# Shaping a minibinder against LSm1

A methionine sits on a strand of the target, U6 snRNA-associated Sm-like protein LSm1, offering a flexible, nonpolar side chain to a 69-residue minibinder. Every structure and binding effect described here comes from a computational prediction of the complex, not from a measurement.

Target sequence: MESLPGTASLIEEIDKKILVVLRDGRTLIGYLRSIDQFANLVLHRTIERIHVGKQYGDIPRGVFVVRGENVMLIGEIDLANEGTLPLEQVSIDEILEAQRAEQLKKQEEEKTRNKKLLERGLQPHADTTHEEFA

Starting binder: SRAFEAFAQDIERILSSYLGILRVVILDPRKKTGEPMEPIIVKATQPNFKERVRRNIRYVLDLLGEQLQ

A model of the two together, with the target as the first chain:
């Protein structure tokens, strides 16, 4: 018989609606049906929720198994307040397009920042010892 | 790093959008498969709930960044 792990405190969350944040940033919302000693989770009626700005979209996942090593955060949702989100739900296609647009905007901002740094390092009157900044 | 800071900000933004998070459980990444897990639990009844969540998320993310070195 194995000793009870610290995840025994999560037994209170069984049959509750929970929000799960994974190490890669994905967000799942579903009903916790089981948990083991490694924090592996089985969720039912699960969605993956994508948030972009003040919008969100949901991808249905059904029965979803989460490996404990990927779990960063579990939030217990108060069902009484669930319907009062200050967010706009949009279609899956709309949220994925919004996510792509946000990622492209961040990439362009990074390129612009990198160009400004490069111009300071490469301009003739800026610095002749460029390698010192590497 | 900047990636971890952005991740923490995303978590805070998501949690701020949900009016009724009653309890948050944060898992310590230093505990690996086969070791006892000691989760960090923050309850909505505690003072400064959102600040406590943010602080513990930052702590765990800093540990994860060190571990991934």
């Amino acid at each position: 018989m194995e000793s009870l792990p610290g995840t025994a405190s999560l037994i209170e969350e069984i049959d509750k609606k929970i929000l799960v944040v994974l190490r890669d940033g994905r967000t799942l919302i579903g009903y916790l049906r089981s948990i083991d000693q490694f924090a592996n989770l089985v969720l039912h009626r699960t969605i993956e929720r994508i948030h972009v700005g003040k919008q969100y979209g949901d991808i249905p996942r059904g029965v979803f198994v989460v490996r404990g090593e990927n779990v960063m955060l579990i939030g217990e949702i108060d069902l009484a307040n669930e319907g009062t989100l200050p967010l706009e739900q949009v279609s899956i296609d709309e949220i994925l397009e919004a996510q792509r647009a946000e990622q492209l905007k961040k990439q362009e901002e990074e390129k612009t920042r990198n160009k400004k740094l490069l111009e300071r390092g490469l301009q003739p009157h800026a610095d002749t010892t460029h390698e010192e900044f590497a | 790093s900047r990636a971890f800071e952005a991740f923490a900000q995303d978590i805070e933004r998501i949690l701020s959008s949900y009016l009724g998070i009653l309890r948050v459980v944060i898992l310590d990444p230093r505990k690996k498969t086969g070791e006892p897990m000691e989760p960090i639990i923050v309850k909505a009844t505690q003072p400064n709930f959102k600040e406590r969540v943010r602080r513990n998320i930052r702590y765990v993310l800093d540990l994860l960044g060190e571990q991934l070195q």

That methionine is target M72. The starting binder, which is the first lead, pairs its first strand with the backbone of target M72, I74 and E76. Its first helix lies across target V21 and H51, and its second rests on target M72 and L73. All substitutions are in the binder, and each design is made from the current lead and compared with it.

## Design 1

Q: What does F7I + R23K do?

A: Predicted affinity is higher, and this becomes the current lead. In the first helix, F7 lay against target V21, G25 and M72, whereas the smaller I7 meets target R23. On the binder's strand, K23 keeps the arginine's salt bridges to target E12 and E13. Neither substitution can be credited alone.

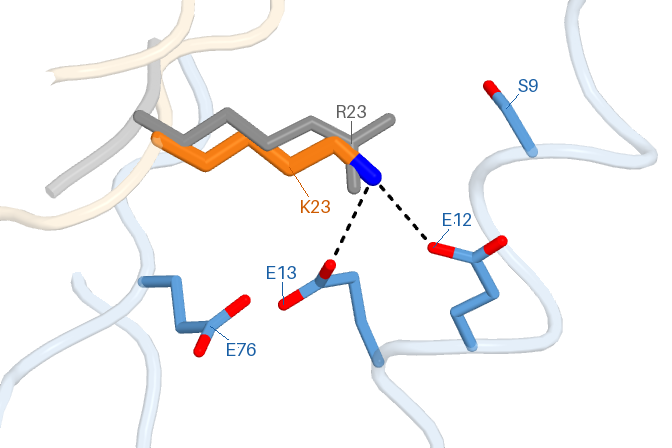
R23K beside target S9, E12, E13 and E76, with the old side chain gray, the new one orange and target residues blue. Throughout, dashed lines are the polar contacts of just the one model drawn; the text counts only contacts that most of the models share.

## Design 2

Q: How does R13T + V53W fare?

A: It is dropped, with far lower predicted affinity. Binder R13 in the first helix rested on target H51, and V53 in the second grazed target L73. Neither replacement holds a steady contact. Threonine may be too short, or tryptophan too bulky for a valine's space.

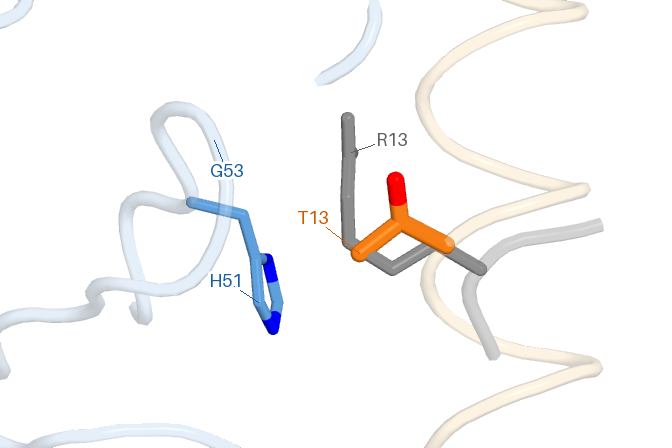
R13T near target H51 and G53.

## Design 3

Q: What happens with K23E?

A: Predicted affinity is lower, so lysine stays. The strand keeps its backbone hydrogen bond to target E76, but the salt bridges to target E12 and E13 vanish. The new carboxylate sits near target E13 and E76, suggesting that repulsion has replaced attraction.

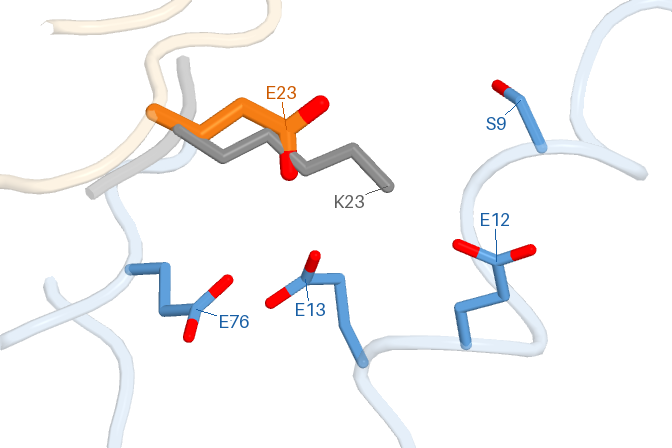
K23E among target S9, E12, E13 and E76.

## Design 4

Q: What comes of I7F + Q46E?

A: The pair gives lower predicted affinity and is set aside. Binder F7 adds target G25 and M72 to the R23 contact that I7 made, while loop position 46 has no steady contact either way. Nearby, binder I11 loses target L73 and binder R13 loses target H51, so the ring may unsettle the helix.

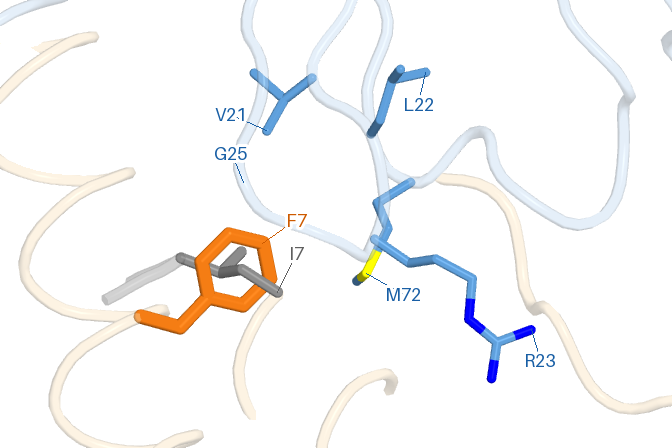
I7F with target V21, R23, G25 and M72.

## Design 5

Q: How does L22Y + V25I compare?

A: Predicted affinity comes out lower, leaving the current lead in place. In the binder's loop, Y22 keeps the leucine's contacts and adds a hydrogen bond to target D78. On its strand, I25 still meets target L10 and also reaches E13. These added contacts do not explain the decline.

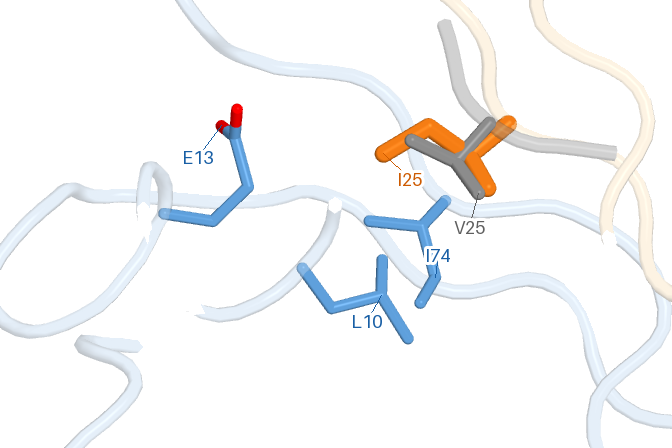
V25I next to target L10, E13 and I74.

## Design 6

Q: What is the effect of Y18F?

A: Predicted affinity is lower, and tyrosine is retained. In the first helix, Y18 hydrogen-bonds to target R49 and H51 while lying against target L19 and L85. Phenylalanine finds nonpolar partners in target I29, I77 and L85, but has no hydroxyl to form those bonds, the likely cause of the loss.

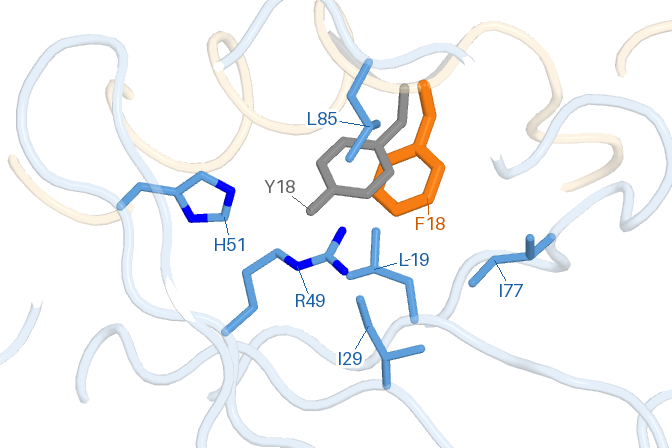
Y18F amid target L19, I29, R49, H51, I77 and L85.

## Design 7

Q: What does L19S + D28F bring?

A: With higher predicted affinity, it takes over as the current lead. At the end of the first helix, binder L19 leaned on target T84, while S19 only brushes target N81 and T84. Loop position 28 has no steady target contact as aspartate or phenylalanine. The contacts leave this gain unexplained.

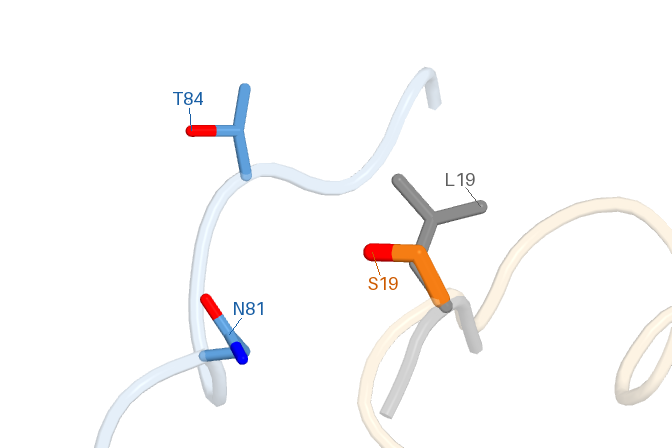
L19S near target N81 and T84.

## Design 8

Q: How does Y18F + E38V turn out?

A: Predicted affinity is lower, and neither substitution is kept. Binder position 18 again loses its hydrogen bonds to target R49 and H51, loop position 38 lets go of target P5, and the binder shifts on the target. This fits a role for the hydroxyl, though E38V may contribute.

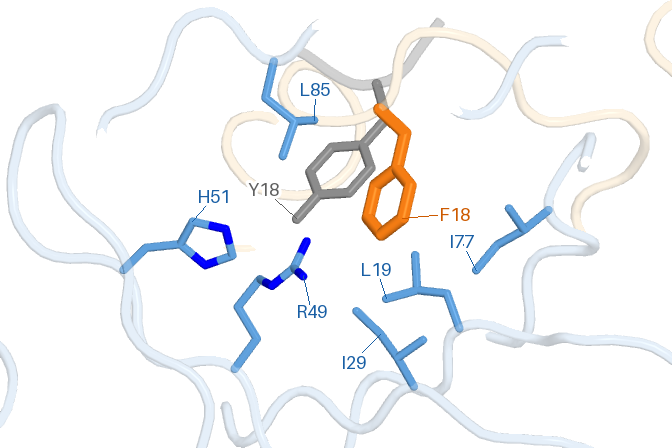
Y18F with target L19, I29, R49, H51, I77 and L85 around it.

## Design 9

Q: What follows from D10Y + R13E?

A: The result is lower predicted affinity, so the current lead stands. In the first helix, D10 scarcely reached target G25, whereas Y10 meets target V21 and hydrogen-bonds to target T27 and H51. Binder E13, however, loses the arginine's contact with H51. That loss may outweigh the gains, but the effects are not separated.

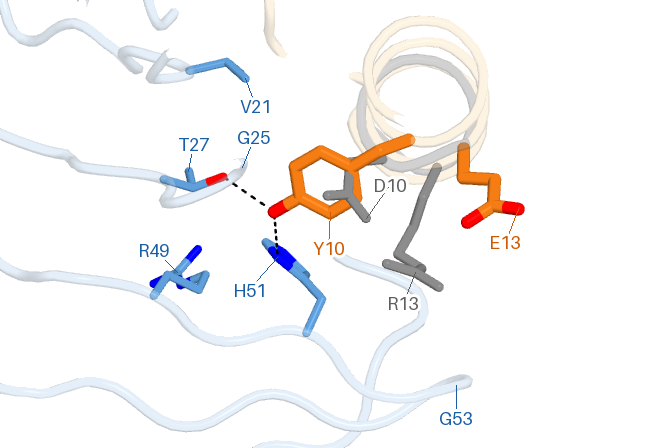
D10Y + R13E facing target V21, G25, T27 and H51.

## Design 10

Q: What about S17P + L22A?

A: Predicted affinity is lower, and the pair is discarded. Binder P17 touches target P86 and L87 as serine did. Binder A22 keeps its backbone bond to target E76 but no longer reaches D78. Proline may strain the first helix, and alanine may leave the loop less snug.

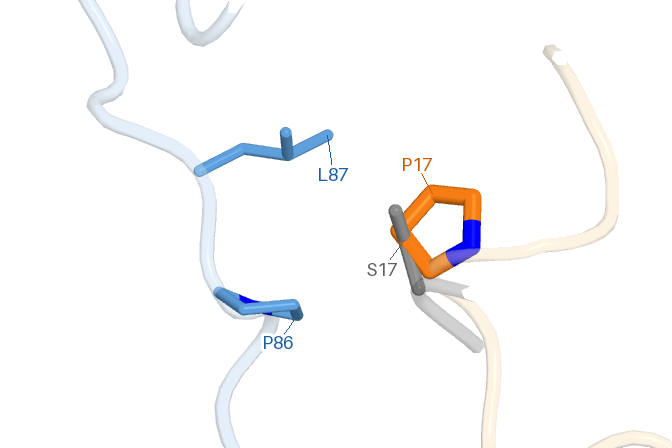
S17P beside target P86 and L87.

## Design 11

Q: Where does F28Y + E38D land?

A: Predicted affinity is about the same, and the current lead holds. Neither ring at binder position 28 steadily touches the target. Shortening binder E38 removes its contact with target P5, which suggests that this loop contact matters little.

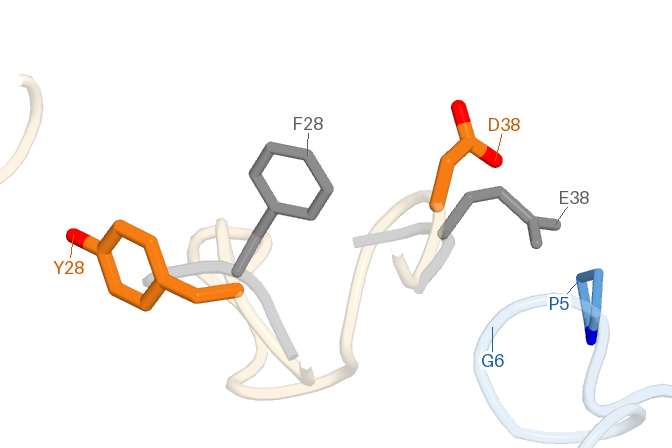
F28Y + E38D with target P5 and G6.

## Design 12

Q: What does V24K do?

A: Predicted affinity is higher, making this the current lead. On the binder's strand, V24 lay against target L73. K24 instead forms salt bridges with target E12 and E13 and a backbone bond to target E76, the former role of binder K23.

The binder shifts, and its strand pairs one residue out of step with before. Binder I26 now bonds to target I74, and binder F28 bonds to target M72 while nestling against target L10, V71 and I74. Since a lysine already served the acidic patch, the gain may come from this new alignment.

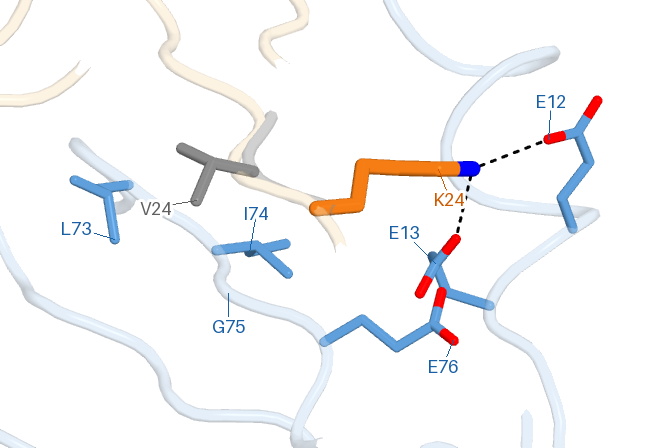
V24K alongside target E12, E13, L73 and E76.

## Design 13

Q: How does V60A fare?

A: Predicted affinity is far lower, so valine remains. From the second helix, V60 presses against target M72, while alanine makes no steady contact. Trimming the side chain probably leaves a gap in the nonpolar packing around the methionine.

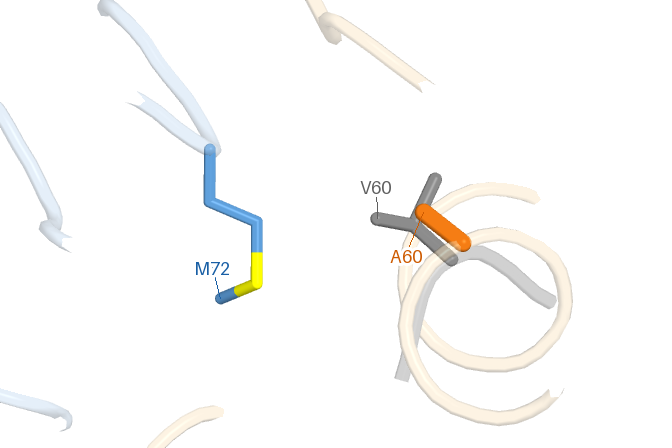
V60A opposite target M72.

## Design 14

Q: What results from S17F + L64D?

A: Predicted affinity hardly moves, and the pair is not adopted. In the first helix, F17 keeps the serine's contact with target L87 and adds K54 and P86. In the second, D64 stays against target R23 and gains a salt bridge to it. Binder Q67 loses its hydrogen bond to that arginine, so gains and losses may cancel.

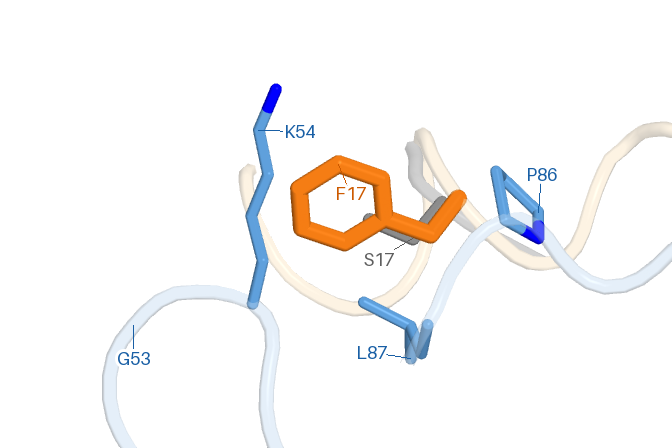
S17F near target G53, K54, P86 and L87.

## Design 15

Q: What happens with D10K?

A: The current lead stays, as predicted affinity is essentially unchanged. Binder D10 formed a salt bridge with target K106. K10 forms one with target E102 instead and hydrogen-bonds to the backbone of target H51. This helix position seems to find a partner for either charge.

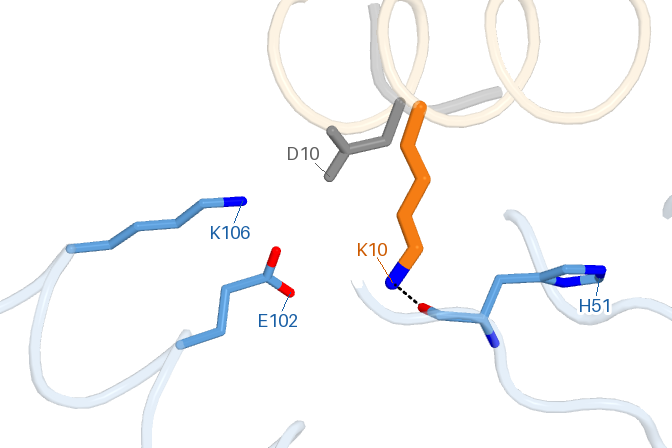
D10K with target H51, E102 and K106.

## Design 16

Q: How does I57V + Q69I compare?

A: Predicted affinity is similar, and neither is carried forward. In the second helix, I57 sat against target L73, which V57 only skims. The binder's last residue loses a faint contact with target F133. Both changes appear tolerable together.

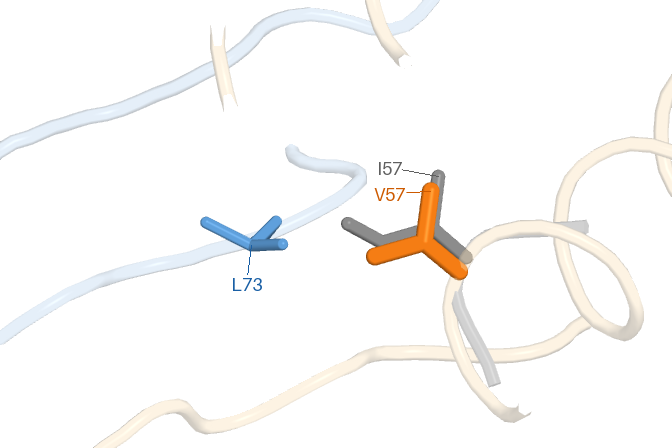
I57V next to target L73.

## Design 17

Q: What is the effect of R2S?

A: Predicted affinity stays level, and arginine is kept. At the start of the first helix, R2 formed a salt bridge with target E110 but also lay against the like-charged target R113. Serine only grazes R113, so losing attraction and repulsion together may balance out.

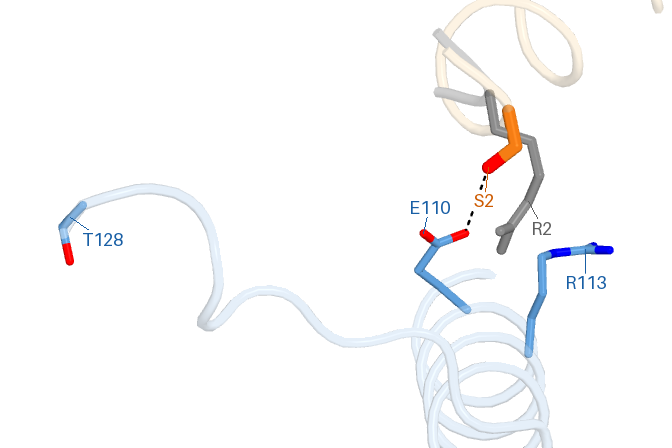
R2S near target E110, R113 and T128.

## The best design and what LSm1 wants

Design 12 is the best overall, carrying F7I + L19S + R23K + V24K + D28F. Its predicted affinity is far higher than the starting binder's, and its interface is modelled with confidence.

Final binder: SRAFEAIAQDIERILSSYSGILKKVILFPRKKTGEPMEPIIVKATQPNFKERVRRNIRYVLDLLGEQLQ

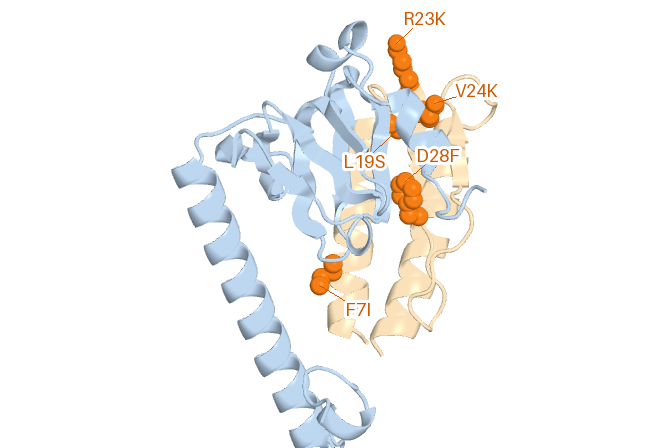
The whole final complex, with the target pale blue, the binder pale orange and side chains that differ from the start as orange spheres.

The predictions favor a binder strand paired with the backbone of target M72, I74 and E76, presenting a positive side chain to target E12 and E13. Binder K24 fills that role in the final alignment, which also brings the ring of F28 onto a nonpolar patch. They favor tyrosine at binder position 18, with its hydroxyl reaching target R49 and H51. They also favor nonpolar cover for target M72 and L73, supplied by binder I11, L15, V25, L27, I57, V60 and L61, with the clearest evidence for V60.

Binder positions 2 and 10 appear more tolerant of a change in charge. Binder R13 is best left alone, although it was only replaced alongside other substitutions. The changes to avoid, by these predictions, are placing an acid against the target's acidic patch, removing the hydroxyl of binder Y18 and shrinking binder V60.